Q: The target is a polyketide cyclase/dehydrase from Bacteroidota.

Target sequence: MKKLIQTTHTLQAPPHKVWAAISQATGVHDWLPVITACRVEDNQRICSTAQGEMHETILRVDHDHHLFQYAIDQQPLLPVENFVGTMQVRPHGEHTLLLWDGEFTLPDESQFPMVKQALEDLYAAGAQGLERISQ

Starting minibinder: NKKELINSAEFVSNAFLHKVLLNPNLTEEEKEKEVEKFKKDYEEMGGASIAEELKEFNEKLYEEVKEKRKKQ

In silico complex, binder last:
């Protein structure tokens, strides 16, 4: 069954710096604490976590609309498939409105509360990290 | 399978602990309360069957995140 998680975060940080941190794709390990190391080769992003490697394809980096989109091709973290994440940075006065969505297939519907909470916590921790490094 | 459940539970703990322990808007007392609530809620949601396997991971992770906070 397809699922969509949508989150919104207000960051007390300049939008151009938040976008710079997101669009510099290798930098994800500097602001998303679950990621312990990261490298990028062409449009492939390979990240390390305590549970193993994640392999991602960078689908879209839109500097005009501040939109970053990625597919997770392989991951050891959650029982989800066909995951596509989308991050968008919008101005909110001198600060930032960050939109961060996840769309995925969930084979076992009973796991949705756990998956939802994990993604929301992950995205909140990531938003905090982006705020911290984008001053 | 059991490995997949353990991996997901570890990731859930990882995401939660980083969200809470690195949050600059929470006091140490508030962080402690959130961690205790998380442990209780996790056990009530049926995580008890893998709780022992997670104990060492969660203790190690808690200390690692605390060390990260001191370096901020």
């Amino acid at each position: 069954m397809k699922k969509l998680i949508q989150t919104t975060h207000t960051l007390q940080a300049p939008p151009h710096k938040v976008w710079a941190a997101i669009s510099q794709a290798t930098g994800v390990h500097d602001w998303l604490p679950v990621i312990t190391a990261c490298r990028v080769e062409d449009n492939q992003r390979i990240c390390s976590t305590a549970q193993g490697e994640m392999h991602e394809t960078i689908l879209r980096v839109d500097h005009d609309h501040h939109l970053f989109q990625y597919a997770i091709d392989q991951q050891p973290l959650l029982p989800v498939e066909n995951f596509v994440g989308t991050m968008q940075v919008r101005p909110h006065g001198e600060h930032t409105l960050l939109l961060w969505d996840g769309e995925f297939t969930l084979p076992d519907e009973s796991q949705f509360p756990m998956v939802k909470q994990a993604l929301e916590d992950l995205y909140a921790a990531g938003a905090q990290g982006l705020e911290r490094i984008s001053q | 399978n059991k490995k997949e459940l353990i991996n997901s539970a570890e990731f859930v703990s990882n995401a939660f602990l980083h969200k809470v322990l690195l949050n600059p808007n929470l006091t140490e007392e508030e962080k402690e309360k959130e961690v205790e609530k998380f442990k209780k809620d996790y056990e009530e949601m049926g995580g008890a069957s893998i709780a022992e396997e997670l104990k060492e991971f969660n203790e190690k992770l808690y200390e690692e995140v605390k060390e990260k906070r001191k370096k901020q």

A: The structures and outcomes discussed here are computed predictions, plausible but not verified by measurement.

Q: What does N7L do, in the binder's first helix?

A: It is predicted to be strongly deleterious. The binder's Asn7 rests against the target's Gln51, and with leucine there is no reliable bound pose. Leucine is similar in size but lacks the amide, so this spot may need polarity.

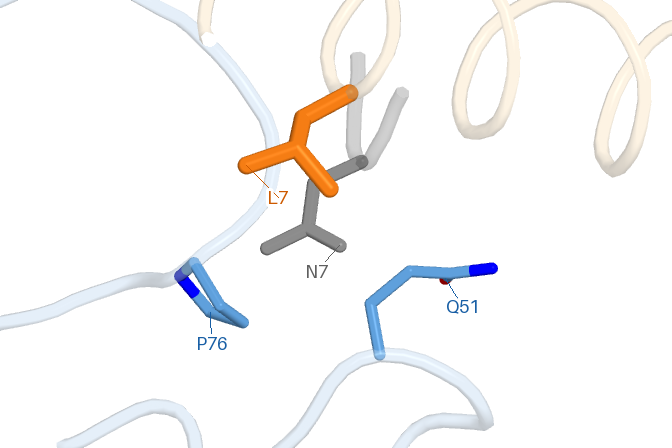
N7L beside the target's Gln51 and Pro76, with the old side chain in gray, the new one in orange and target residues in blue. Here and below, any dashes link polar atoms that lie close in one sampled model; the text follows the consensus of the predictions, so the two can differ.

Q: And F11W, one turn along?

A: This too is predicted to be strongly deleterious. The binder's Phe11 sits among the target's Val34, Leu77, Leu78, Ala118 and Leu122, whereas the variant cannot be placed with confidence. Tryptophan may be a poor shape for this hydrophobic pocket.

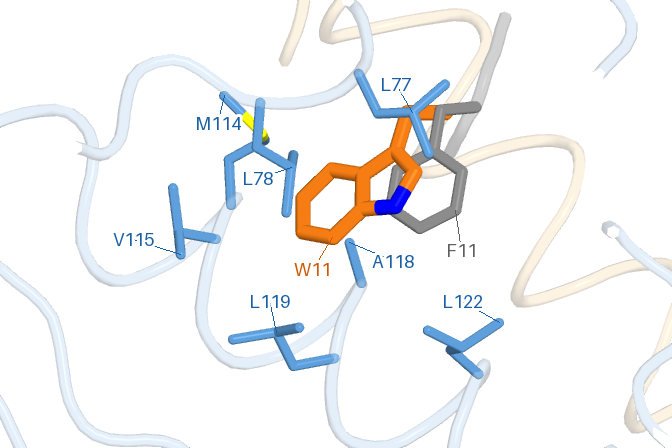
F11W laid onto the earlier design's pose, with target residues including Leu77, Leu78, Ala118 and Leu122.

Q: What about N7H/F11V?

A: The prediction is strongly deleterious, and the binder again finds no convincing position. Valine probably fills less of the pocket, and histidine may fit poorly beside the target's Gln51, but their effects cannot be separated.

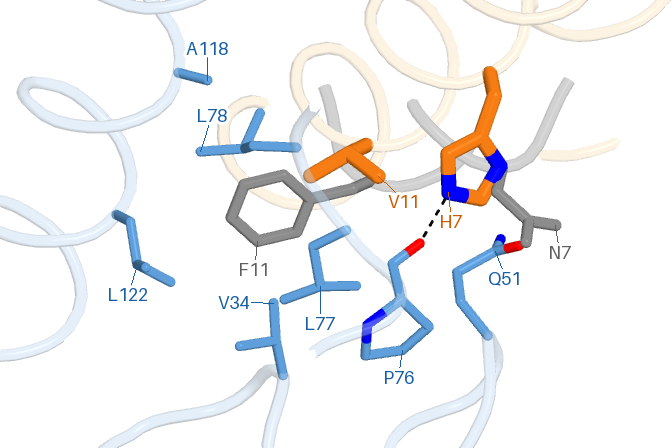
N7H/F11V with target residues including Val34, Gln51, Leu77 and Leu122.

Q: How does N7I fare?

A: It is predicted to be strongly deleterious, so the starting design is still the baseline. As with leucine, no dependable complex emerges. Two hydrophobic replacements giving the same result suggest that the target's Gln51 prefers a small polar neighbor.

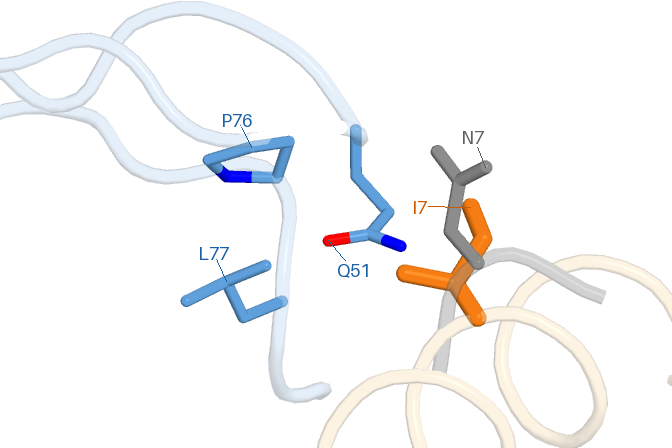
N7I near the target's Gln51, Pro76 and Leu77.

Q: What happens with N14Q, also in the first helix?

A: This substitution is predicted to be strongly beneficial and becomes the baseline. The binder's Gln14 keeps asparagine's contact with the target's Val34 and adds a hydrogen bond to Gln51, presumably because an extra methylene lets the amide reach. The binder's His18 and Leu22 also gain packing against the target's Val34 and Pro33, respectively.

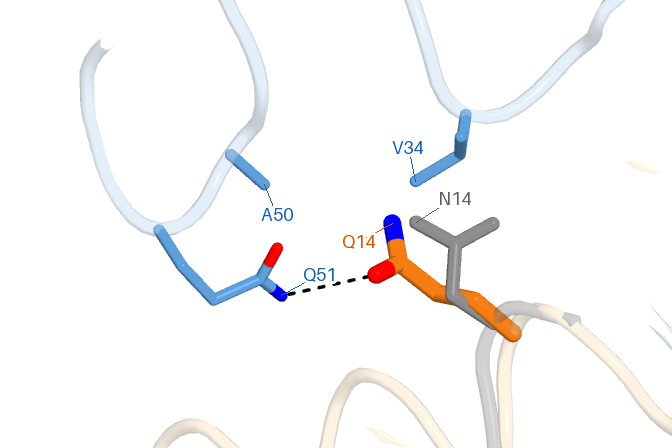
N14Q with the target's Val34, Ala50 and Gln51.

Q: And K19N, farther along that helix?

A: It is predicted to be neutral and is not kept. The binder's Lys19 lies against the target's Asp121 and Ala124, forms a salt bridge with Asp121, and hydrogen-bonds through its backbone to Gln128. Asparagine loses the salt bridge and the Ala124 contact but keeps the backbone bond. Its new hydrogen bonds to Asp121 and Gln128 may make up the difference.

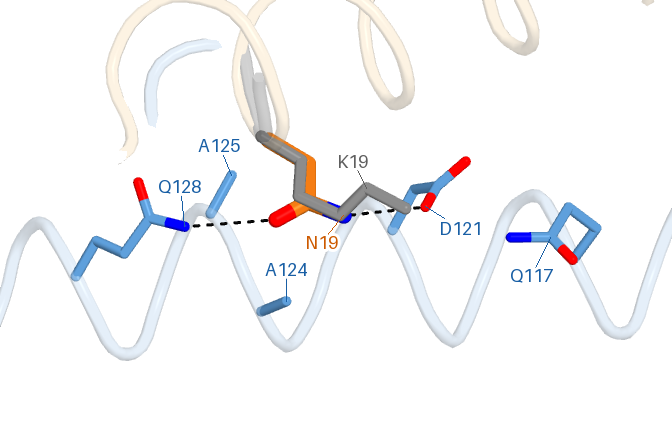
K19N with target residues including Asp121, Ala124 and Gln128.

Q: What does F11M/Q14M do?

A: The pair is predicted to be strongly deleterious, leaving no trustworthy pose. It replaces the binder's rigid aromatic ring with a flexible chain and removes the amide that bonds to the target's Gln51. Either loss, or both, could be responsible.

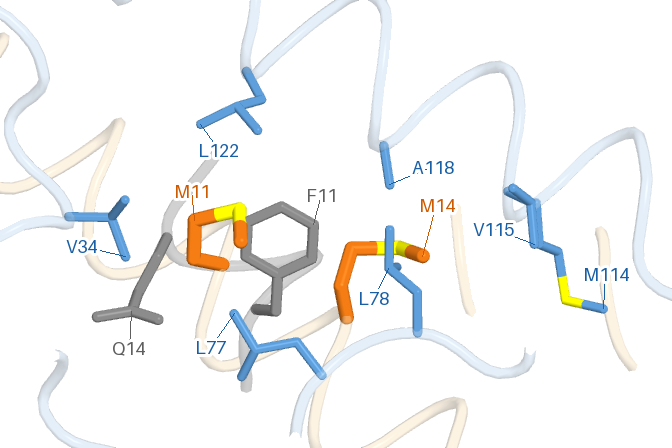
F11M/Q14M with target residues including Val34, Leu77, Leu78 and Leu122.

Q: How about N23L, in the loop after the first helix?

A: It is predicted to be deleterious. Leucine touches the target's Gln128 as asparagine does, but the binder's Lys19 loses its backbone hydrogen bond to that residue, and Leu22 loses contact with the target's Pro33. Asparagine may support a local backbone shape that leucine does not.

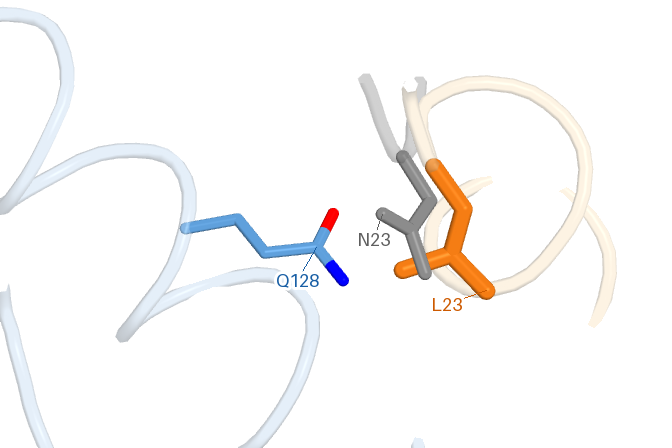
N23L beside the target's Gln128.

Q: What about K68F, in the third helix?

A: The predicted effect is strongly deleterious. The binder's Lys68 only grazes the target's Pro33, yet with phenylalanine the binding arrangement becomes uncertain. So slight a contact does not explain so large an effect.

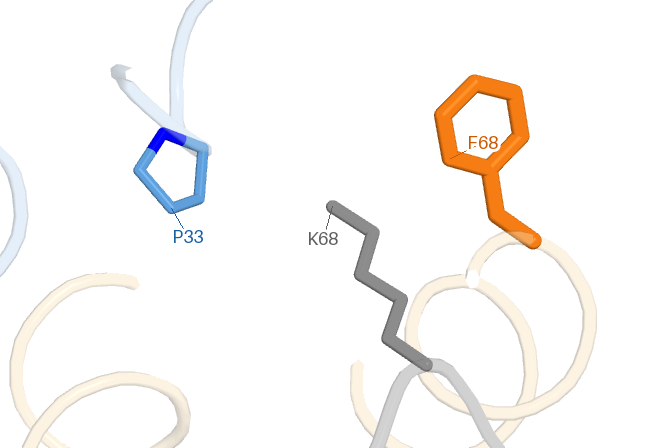
K68F laid onto the earlier design's pose, near the target's Pro33.

Q: And L22V, at the end of the first helix?

A: It is predicted to be strongly deleterious. The binder's Leu22 leans on the target's Pro33, while valine meets Gln128 instead. The binder also loses His18's packing with the target's Val34 and Lys19's backbone bond to Gln128. A shorter, beta-branched side chain may change how this end of the helix sits.

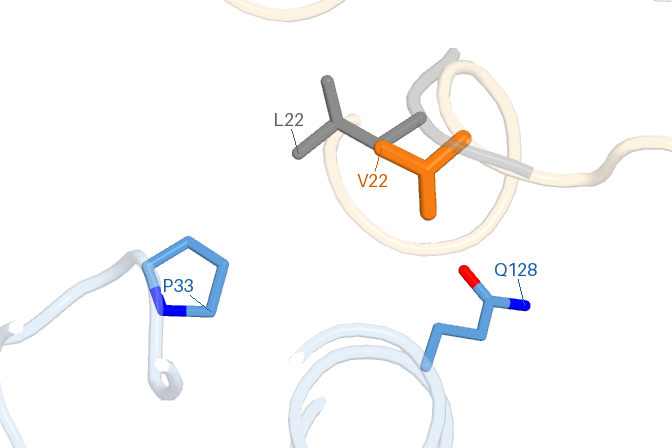
L22V with the target's Pro33 and Gln128.

Q: What comes of A48P/R69A, both in the third helix?

A: Together they are predicted to be strongly beneficial, and both join N14Q in the baseline. Neither position contacts the target steadily, before or after. Elsewhere, the binder's Asn23 and Gln72 gain hydrogen bonds to the target's Gln128 and Arg132, respectively. The effect may work through the binder's shape, and neither substitution can be credited alone.

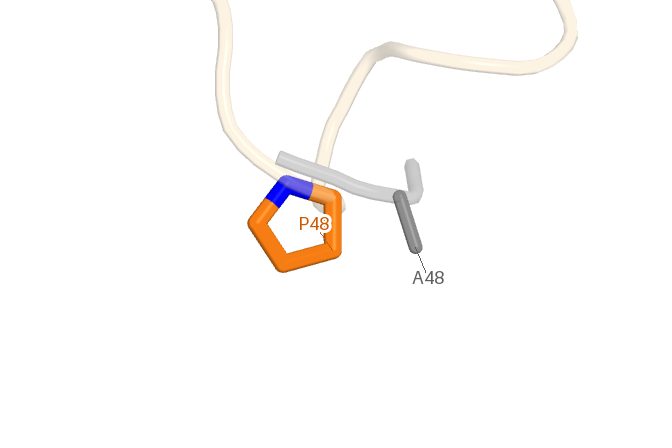
A48P, with no target residue close enough to be drawn.

Q: How does Q14R compare?

A: It is predicted to be deleterious. The binder's Gln14 hydrogen-bonds to the target's Gln51, whereas arginine merely brushes Val34 and Ala50. The binder's Asn7 loses its packing with Gln51 and its bond to the target's Pro76 backbone, and the binder's Glu10 loses its bond to Gln51. The long, charged side chain seems to unsettle this whole polar cluster.

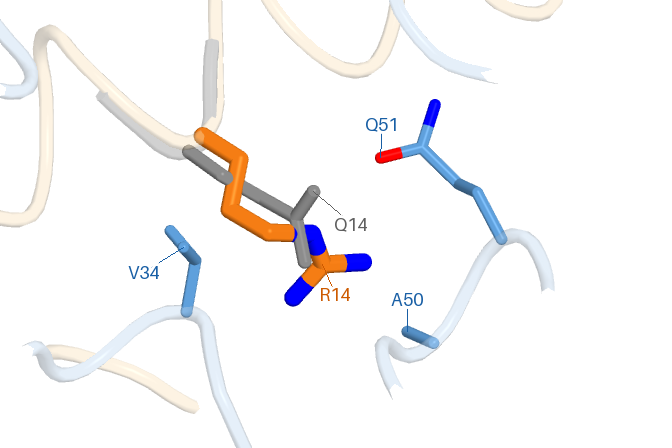
Q14R with the target's Val34, Ala50 and Gln51.

Q: What does G46F do, in the second helix?

A: It is predicted to be beneficial and is carried into the baseline. Glycine makes no lasting target contact, while the binder's new Phe46 reaches the target's Met114, plausibly burying more hydrophobic surface. The binder's Ser8 also gains contact with Met114, and Gln14 regains the target's Val34. The benefit comes despite the binder's His18 and Leu22 losing their packing with Val34 and Pro33, and Asn23 losing its bond to the target's Gln128.

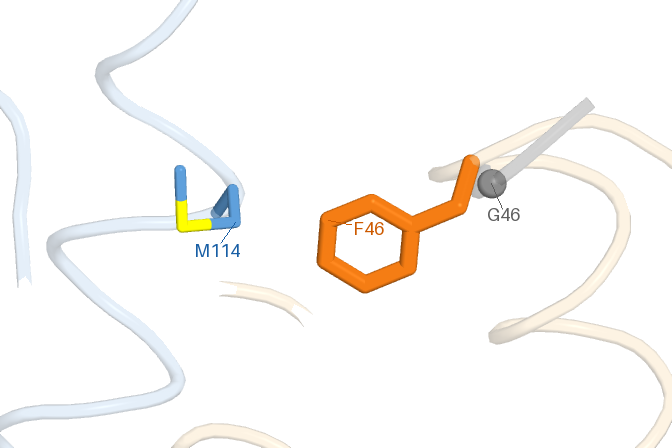
G46F beside the target's Met114.

Q: And F16Y/H18E, back in the first helix?

A: The pair is predicted to be neutral, so the baseline stands. Tyrosine makes fuller contact with the target's Asp121 than phenylalanine does. Glutamate keeps histidine's contact with the target's Pro33 and adds a hydrogen bond to the Val34 backbone. The binder's Glu10 and Leu22 gain packing too, but Gln14 loses its bond to the target's Gln51, so gains and losses may cancel.

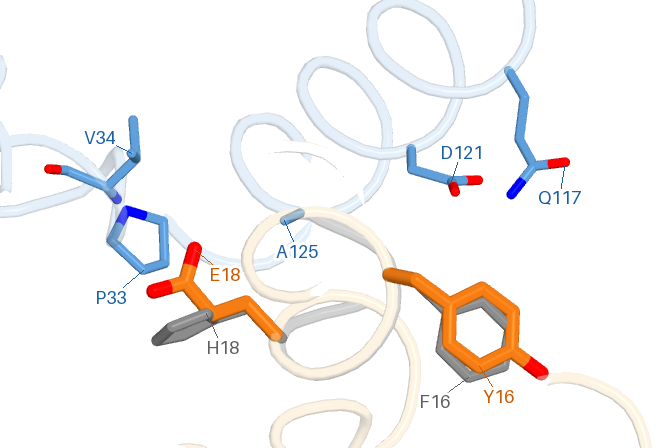
F16Y/H18E with target residues including Pro33, Val34 and Asp121.

Q: What about F46I?

A: The prediction is neutral, and Phe46 stays. Isoleucine also lies against the target's Met114, which suggests that this site rewards hydrophobic bulk without requiring a ring.

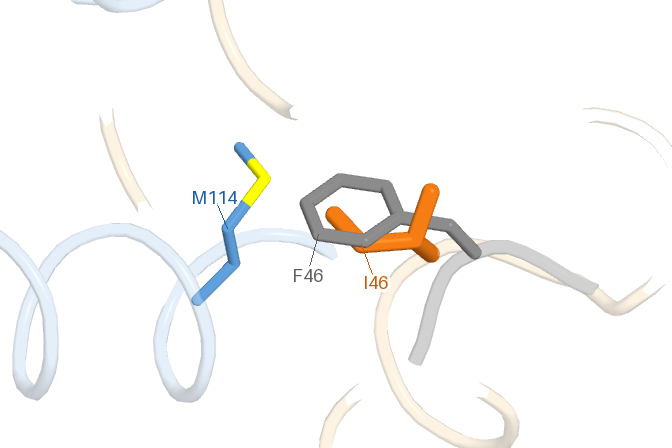
F46I beside the target's Met114.

Q: How does S8A fare, in the first helix?

A: It is predicted to be neutral and is not adopted. Alanine keeps the contact with the target's Met114 but lacks the hydroxyl that bonds to the Leu77 backbone. The binder's Gln72 also loses its bond to the target's Arg132. Neither hydrogen bond appears essential here.

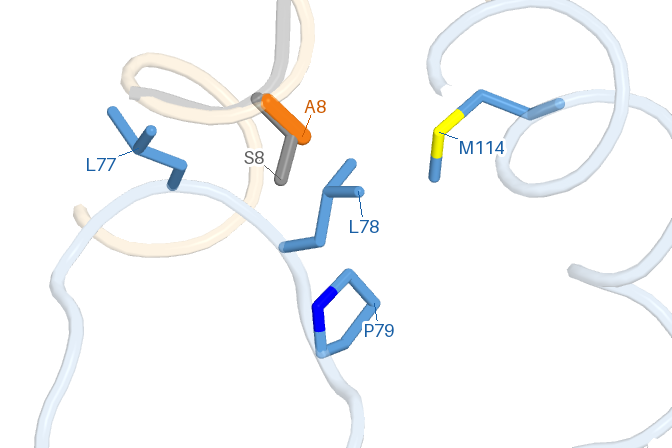
S8A with the target's Leu77, Leu78, Pro79 and Met114.

Q: And A15V, in the same helix?

A: This is predicted to be neutral, leaving the baseline unchanged. The binder's Ala15 sits against the target's Asp121 and Leu122, and valine additionally reaches Ala118. There seems to be room for a slightly larger side chain, with no clear reward for filling it.

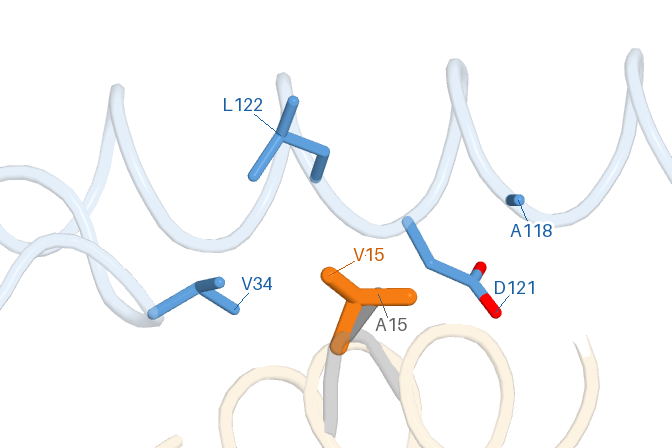
A15V with the target's Val34, Ala118, Asp121 and Leu122.

Q: Which design comes out best overall?

A: It is N14Q/G46F/A48P/R69A, a combination predicted to be strongly beneficial relative to the start, with a confidently modelled interface.

Its sequence: NKKELINSAEFVSQAFLHKVLLNPNLTEEEKEKEVEKFKKDYEEMFGPSIAEELKEFNEKLYEEVKEKAKKQ

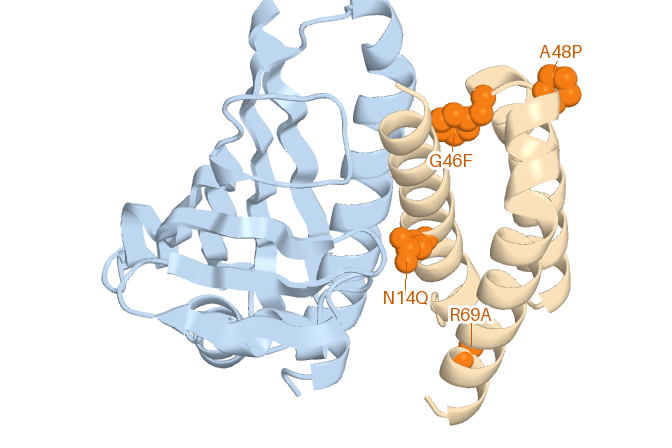
The whole final complex, with the target in pale blue, the binder in pale orange and the side chains that differ from the start as orange spheres.

Q: What does this target want from a binder?

A: The predictions favor an interface carried by the first helix, with Phe11 in the target's pocket of Val34, Leu77, Leu78, Ala118 and Leu122. Beside it, they favor the binder's polar Asn7, Glu10 and Gln14 around the target's Gln51. From the second helix, they favor a bulky hydrophobic residue at position 46, phenylalanine or isoleucine, joining the binder's Val12 and Met45 against the target's Met114.

Near the target's Asp121 and Gln128, lysine or asparagine serves at binder position 19, and Leu22 and Asn23 are preferred, perhaps because they preserve position 19's backbone hydrogen bond. A48P/R69A is favored as a pair despite making no steady contact, while alanine at position 8 and valine at position 15 are tolerated.

The predictions argue against leucine or isoleucine at binder position 7, arginine at 14, valine at 22, leucine at 23 and phenylalanine at 68. They also disfavor every variant here that replaces Phe11, although only tryptophan is assessed on its own.